The binder covers a surface of a CopY family transcriptional regulator from Nocardiopsis that is formed by helices, strands and the loops beside them. The target sequence, which may be a single domain of the protein, is: MAKFGELEAAIMRSVWAGSEPMRVRDVVDDLQRERDIAFNTVQTVMDILFRKGWLKRAKEGRAYRYWAAASQEDYATKLVEEALESAPDQAAVLSRLITQLPEDELSGLRAALNDAKRREGMT

The starting design is a 65-residue minibinder with the sequence: GLTREDIEEIQFMIENPSEYLAPEYRDRIVERLLRKAETPEEKNEVADLGEELYEAQLKAWEASQ

Here is the predicted structure of the unmutated complex.
């Protein structure tokens, strides 16, 4: 299951928003702007996310720095894929979602489909 | 601010992780020292020592399996 718990999601959003790899302290500072959260709780969940493969890390001096293994878009794609797998009629779900898209997003989707078709024909 | 005794306490746990495997040992000391720290340098030192304690606890736990 790819869906994050609330704290896992908050941590991943903080890491995805960062322009540099982040220490646990950096993530704690970011999250503490909006909530009261303990350093050890964030550290433990970041280790869990690393063990699940959602974060990578490297030791820099005495502490690890973390970064996301996959983009936020890659994560969102996995969530959509899992939701579609549970639906009795995947085409019906996709049809409803497409119908609800603003024109600019629908236009972008159409272009993406055309690009994928071109790449397939160019091998 | 942090005293020498504060640093020595967490360092002792890092050096003796088998005696301090329960998560509440790390919770208690790290949160207390973070509240006591006054400068960014002190806060970074406690965070670094907390990470070292976590790694030591994890290695000791793995060795006990």
């Amino acid at each position: 299951m790819a869906k994050f718990g609330e704290l896992e999601a908050a941590i991943m959003r903080s890491v995805w928003a960062g322009s540099e790899p982040m220490r646990v302290r950096d993530v704690v500072d970011d999250l503490q702007r909006e909530r009261d959260i303990a350093f050890n709780t964030v550290q433990t969940v970041m280790d869990i996310l690393f063990r699940k493969g959602w974060l990578k890390r490297a030791k820099e001096g005495r502490a690890y720095r973390y970064w996301a293994a996959a983009s936020q878009e890659d994560y969102a794609t996995k969530l959509v894929e899992e939701a579609l797998e549970s639906a009795p009629d995947q085409a019906a779900v996709l049809s409803r979602l497409i119908t609800q898209l603003p024109e600019d997003e629908l236009s972008g989707l159409r272009a993406a489909l055309n690009d994928a078709k071109r790449r397939e024909g160019m091998t | 601010g942090l005293t020498r005794e504060d640093i020595e306490e967490i360092q002792f746990m890092i050096e003796n992780p088998s005696e301090y495997l329960a998560p509440e040992y790390r919770d208690r000391i790290v949160e207390r020292l973070l509240r006591k720290a006054e400068t960014p340098e002190e806060k970074n030192e406690v965070a670094d020592l907390g990470e070292e304690l976590y790694e030591a606890q994890l290695k000791a736990w793995e060795a006990s399996q």

All structures are computed, and each reported effect rests on a prediction of the interface rather than on a measurement. Each mutant is made from, and compared with, the best design so far, called the template.

The first mutant carries G50A, in helix 3 of the binder. The starting design has no reliably modelled position on the target, so no contacts can be assigned to the glycine. The predicted outcome for binding is an improvement, and the mutant becomes the template. A defined complex emerges, with A50 resting against target F39. Alanine favors a helix more than glycine does and offers a methyl group to the aromatic ring, and either property could contribute.

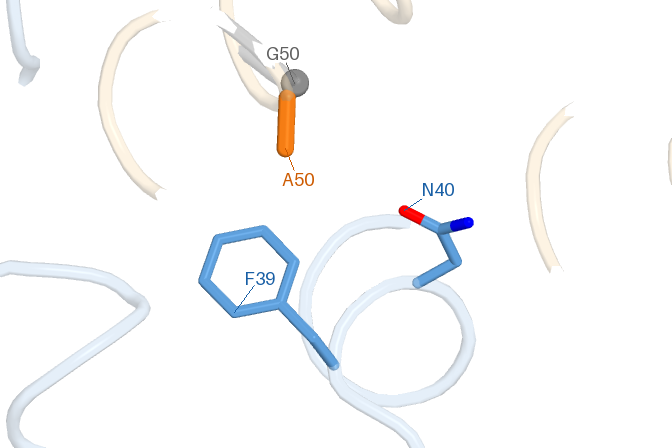
G50A near target F39 and N40, with the old side chain in gray, the new one in orange and target residues in blue. The close-ups each come from a single predicted structure, whose polar contacts are dashed; the discussion ignores those that don't recur across predictions.

In helix 2, V30H replaces a valine that lies against target F39 and N40. Relative to the template, it is likely to be highly detrimental to binding. The model can no longer place the binder with confidence, perhaps because a larger, polar ring fits poorly where a compact hydrophobic group sat.

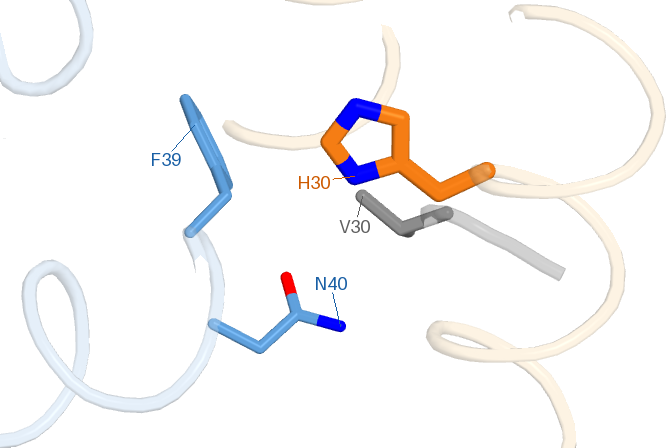
V30H beside target F39 and N40.

L49E alters a helix 3 leucine that only grazes target R62. The predicted comparison with the template is a tie, and the leucine stays. Although E49 forms a salt bridge with R62, an additional charge pair here seems to offer little.

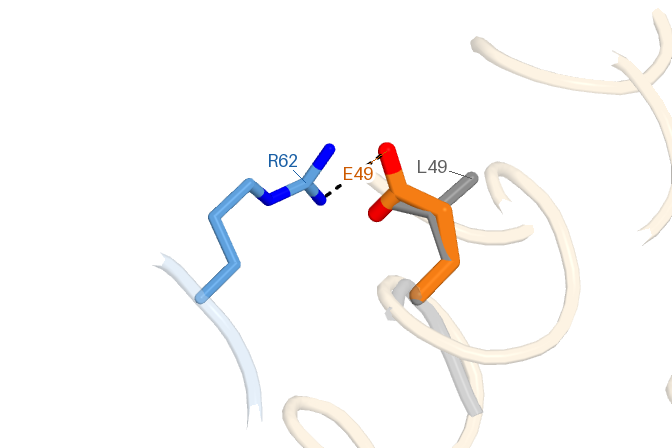
L49E beside target R62.

D27Y/L58Y changes both helices. Binder D27 lies against target N40 and hydrogen-bonds to it, while binder L58 makes marginal contact with target D47 and R51. The computed outcome is an improvement, and both tyrosines enter the template. Y27 rests on N40 and bonds to it through its own backbone, Y58 lies against target R51, and binder A50 gains a backbone hydrogen bond to target Q43. Meanwhile, binder R26 loses its backbone bond to N40, and binder E31 loses its packing on target A38 and its bond to the F39 backbone. Broad rings may cover these polar side chains well, but the gain cannot be assigned to either substitution alone.

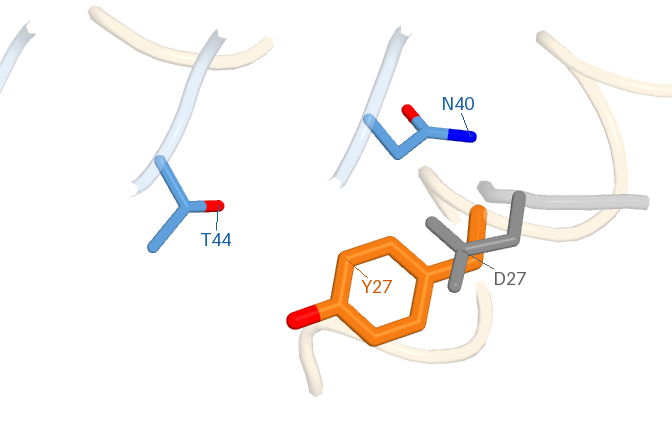
D27Y beside target N40 and T44.

E31L replaces that helix 2 glutamate, which now only brushes target A38 and N40. It is expected to be strongly detrimental to binding, and no reliable placement is found. The sparse contacts of E31 do not explain so large an effect.

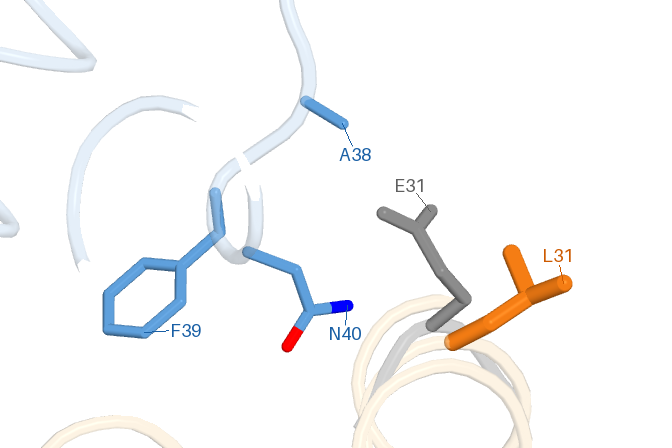
E31L, overlaid on the template's pose, near target A38, F39 and N40.

E51L removes a helix 3 glutamate that packs against target A63 and hydrogen-bonds to the backbone of target Y64. In predicted binding, the template holds a large advantage. The mutant has no well-defined docking position, plausibly because leucine cannot accept a hydrogen bond from the target's strand.

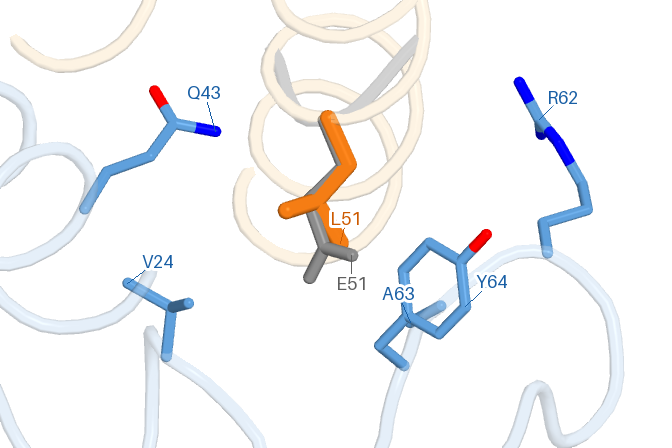
E51L, overlaid on the template's pose, among target V24, Q43, R62, A63 and Y64.

A47Y enlarges a helix 3 alanine that contacts target R25 and F39. The predicted outcome is a large improvement, and Y47 joins the template. The tyrosine has the same partners as the alanine, so the benefit probably comes from covering them more fully. An aromatic ring suits both the flat guanidinium group of arginine and the ring of phenylalanine.

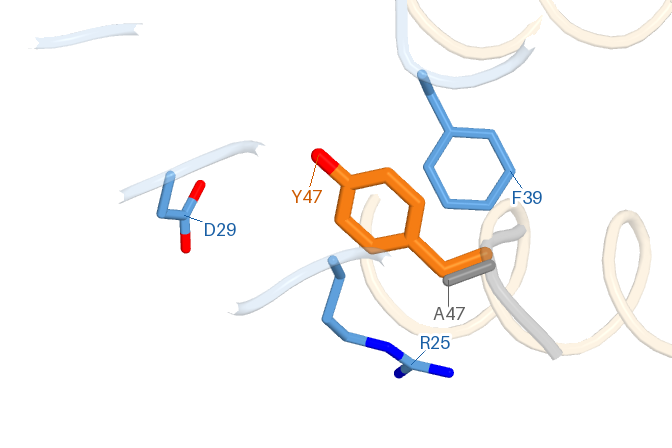
A47Y beside target R25, D29 and F39.

E52F replaces a helix 3 glutamate that forms a salt bridge with target R62. This substitution is likely to be very detrimental to binding. F52 finds no stable partner on the target, and a new salt bridge between binder E51 and target R25 does not compensate. Proximity to an arginine is apparently not enough to make an aromatic ring useful.

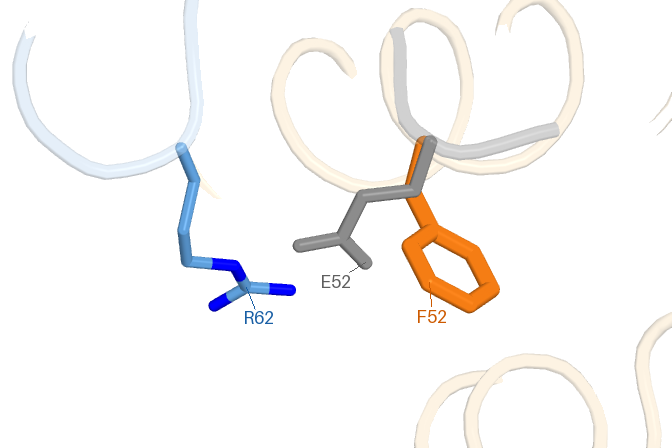
E52F beside target R62.

One turn earlier in the helix, D48E lengthens an aspartate that forms salt bridges with both target R25 and R62 and also packs against the latter. The modelled advantage goes to the template. E48 keeps its interactions with R62 but loses R25, which suggests that the shorter side chain holds its charge in the right place to serve both arginines.

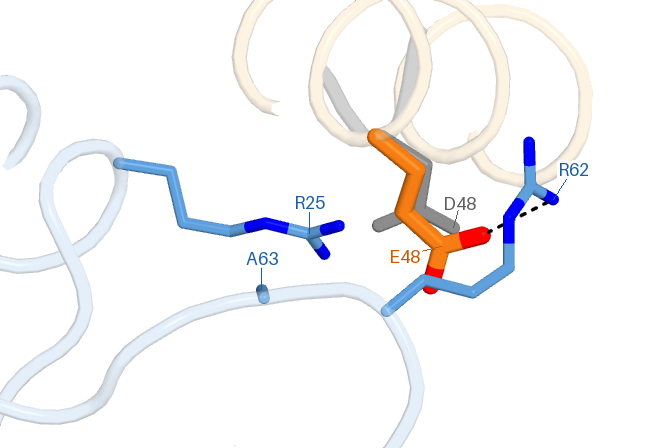
D48E beside target R25, R62 and A63.

N44R changes a helix 3 asparagine that hydrogen-bonds to target R25. The computed outcome is a steep decline in binding. The new arginine lies against R25, bringing two positive charges together in place of a hydrogen bond, and repulsion is the likely cause.

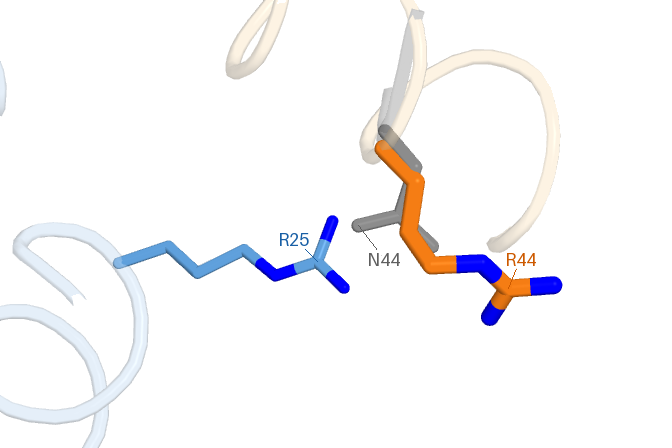
N44R beside target R25.

E45D/L49A shortens two helix 3 residues: E45, which forms a salt bridge with target R62, and L49, which hardly reaches it. The pair is expected to be neutral for binding and is not carried forward. Both new side chains merely skim R62, while binder E51 gains a salt bridge with target R25. The bridge from position 45 may be dispensable, since binder D48 and E52 also engage R62, or the new bridge may offset its loss.

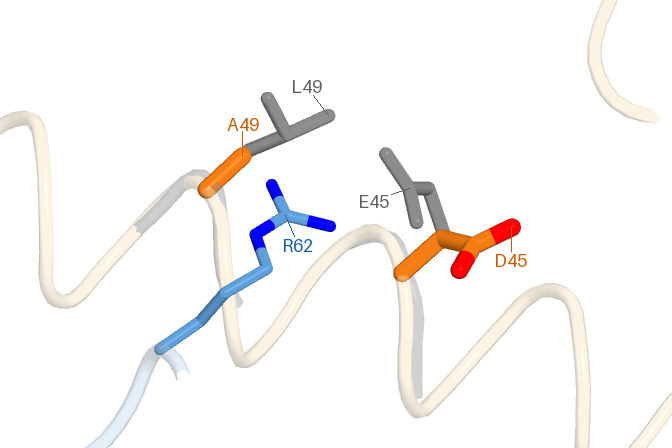
E45D/L49A beside target R62.

N44D returns to the binder asparagine that hydrogen-bonds to target R25. The prediction is a tie, so the template keeps N44. The aspartate turns the hydrogen bond into a salt bridge without evident gain. Together with N44R, this suggests that a small hydrogen-bond acceptor suffices here, whether neutral or acidic.

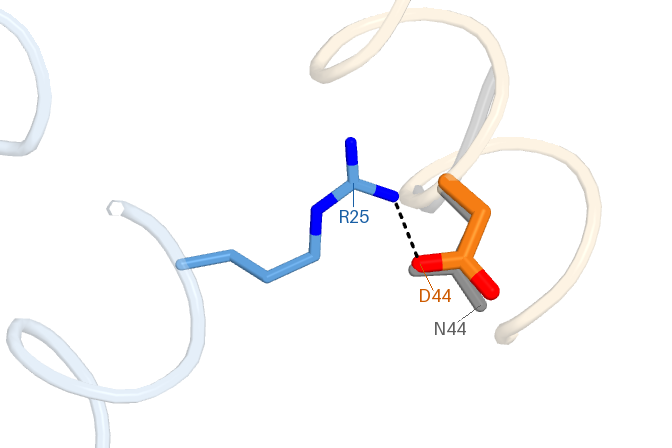
N44D beside target R25.

E51D shortens the binder glutamate that contacts target A63 and the Y64 backbone. The predicted outcome is a decline. D51 hydrogen-bonds to target Q43 instead, so it appears to have the necessary charge without the reach to meet the strand.

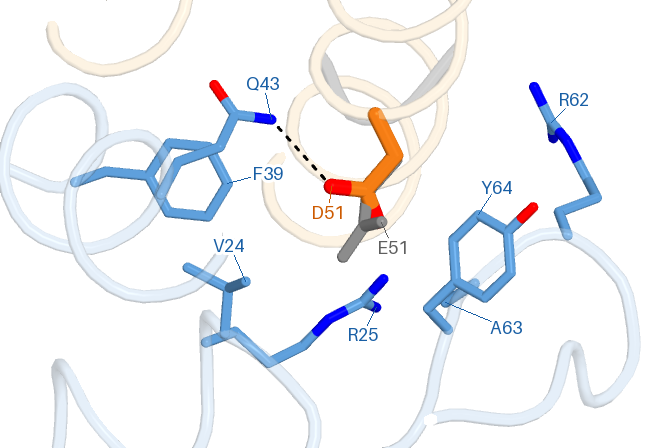
E51D among target R25, Q43, R62, A63 and Y64.

E51Q replaces the same glutamate, with the same strand contacts, by an amide of similar length. It is likely to be severely detrimental to binding, and the model settles on no convincing complex. Glutamine could in principle accept the backbone hydrogen bond, so charge seems to matter as well, perhaps because target R25 and R62 are close. The leucine, aspartate and glutamine results together point to a need for both length and negative charge.

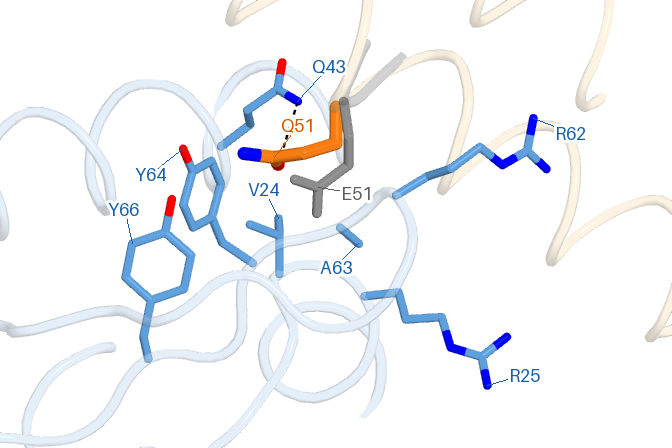
E51Q among target R25, Q43, R62, A63 and Y64.

Y27F removes the hydroxyl from the helix 2 tyrosine that rests on target N40 and bonds to it through the binder backbone. Neither design has a predicted advantage, and the tyrosine is retained. F27 preserves both interactions, as is reasonable when neither relies on the hydroxyl.

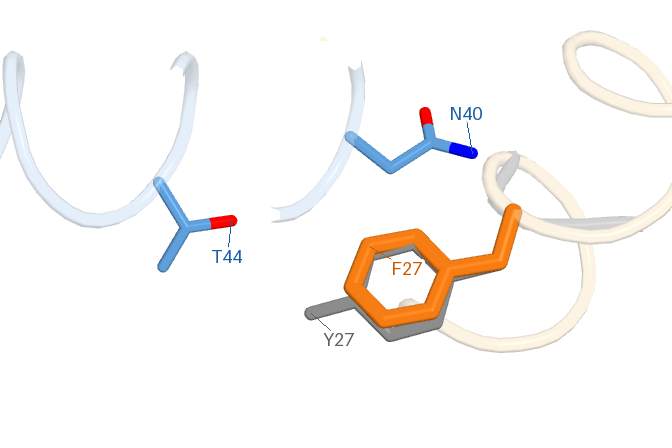
Y27F beside target N40 and T44.

E55T replaces a helix 3 glutamate that forms a salt bridge with target K59 and both packs against and hydrogen-bonds to target Y64. The computed outcome is essentially no change, and the template stands. T55 keeps only a glancing contact with Y64. The lost interactions would suggest a penalty, so the contacts do not account for this tolerance.

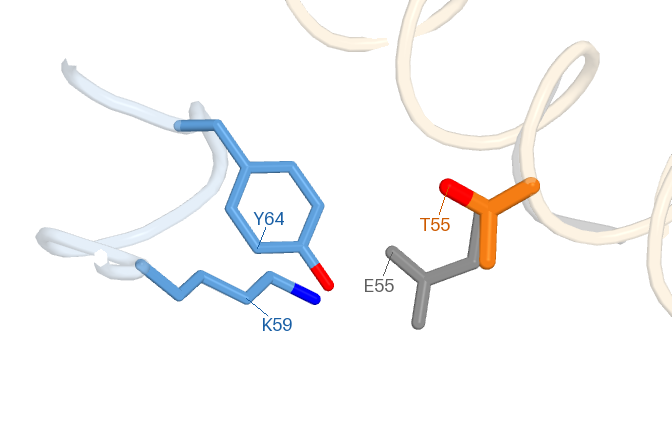
E55T beside target K59 and Y64.

Y27L/E52H alters the binder tyrosine lying on target N40 and the binder glutamate paired with target R62. The combination is expected to be strongly detrimental to binding, and the mutant cannot be placed reliably. Losing the acid at position 52 is a plausible cause, given E52F, but the loss of the ring at position 27 may also contribute, and this mutant does not separate the two.

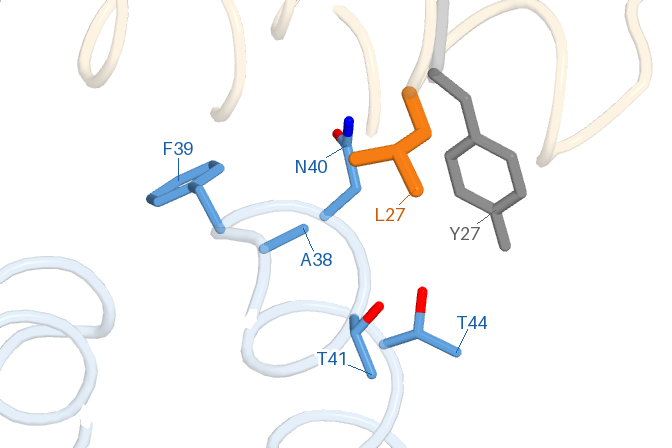
Y27L, overlaid on the template's pose, near target A38, F39, N40, T41 and T44.

E51L is now made in the template that contains Y47, where the binder glutamate still contacts target A63 and the Y64 backbone. The predicted advantage lies heavily with the template. As before, no dependable complex is modelled, which suggests that the packing gained at position 47 cannot stand in for this glutamate.

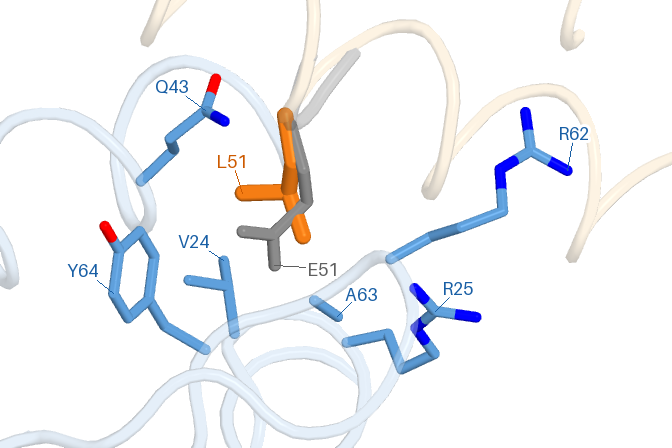
E51L, overlaid on the template's pose, among target V24, R25, Q43, R62, A63 and Y64.

The best design overall is D27Y/A47Y/G50A/L58Y, which has a confidently modelled interface and is predicted to bind far better than the starting design. Its sequence is: GLTREDIEEIQFMIENPSEYLAPEYRYRIVERLLRKAETPEEKNEVYDLAEELYEAQYKAWEASQ

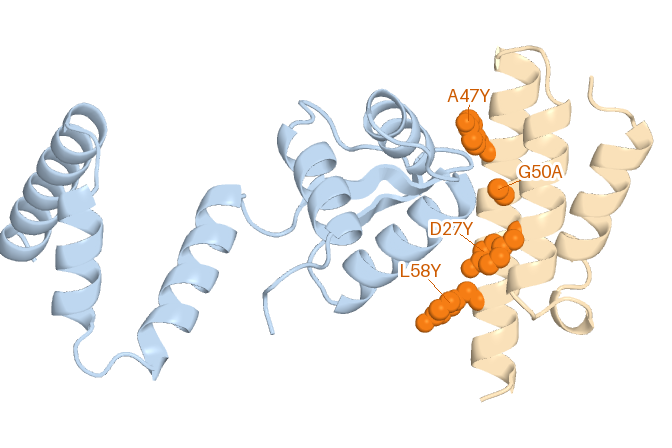
The final complex, with the target in pale blue, the binder in pale orange and the side chains that differ from the start as orange spheres.

For this target, the predictions favor a binder that combines close packing around target F39 with precisely placed acids near target R25 and R62. Helix 3 carries most of the interface. It benefits from alanine rather than glycine at position 50, against F39, and from tyrosine at position 47, across R25 and F39. The preferred acids are aspartate at 48 between the two arginines, glutamate at 51 reaching the backbone of target Y64, and glutamate at 52 paired with R62. Position 44 accepts asparagine or aspartate. Further along, binder Y54 contacts target Q43, T44 and D47, although it is never varied, and binder Y58 packs against and hydrogen-bonds to target R51, although its benefit is seen only together with Y27.

In helix 2, the predictions support valine at 30 and either tyrosine or phenylalanine at 27, both against target N40, and they favor keeping glutamate at 31 for reasons the contacts leave unclear. Binder positions 45, 49 and 55 tolerate the changes tried, so not every modelled salt bridge is needed. The predictions weigh against a positive charge facing target R25, histidine at binder position 30, removal of the acid at 51 or 52, and even an exchange of aspartate and glutamate at 48 or 51.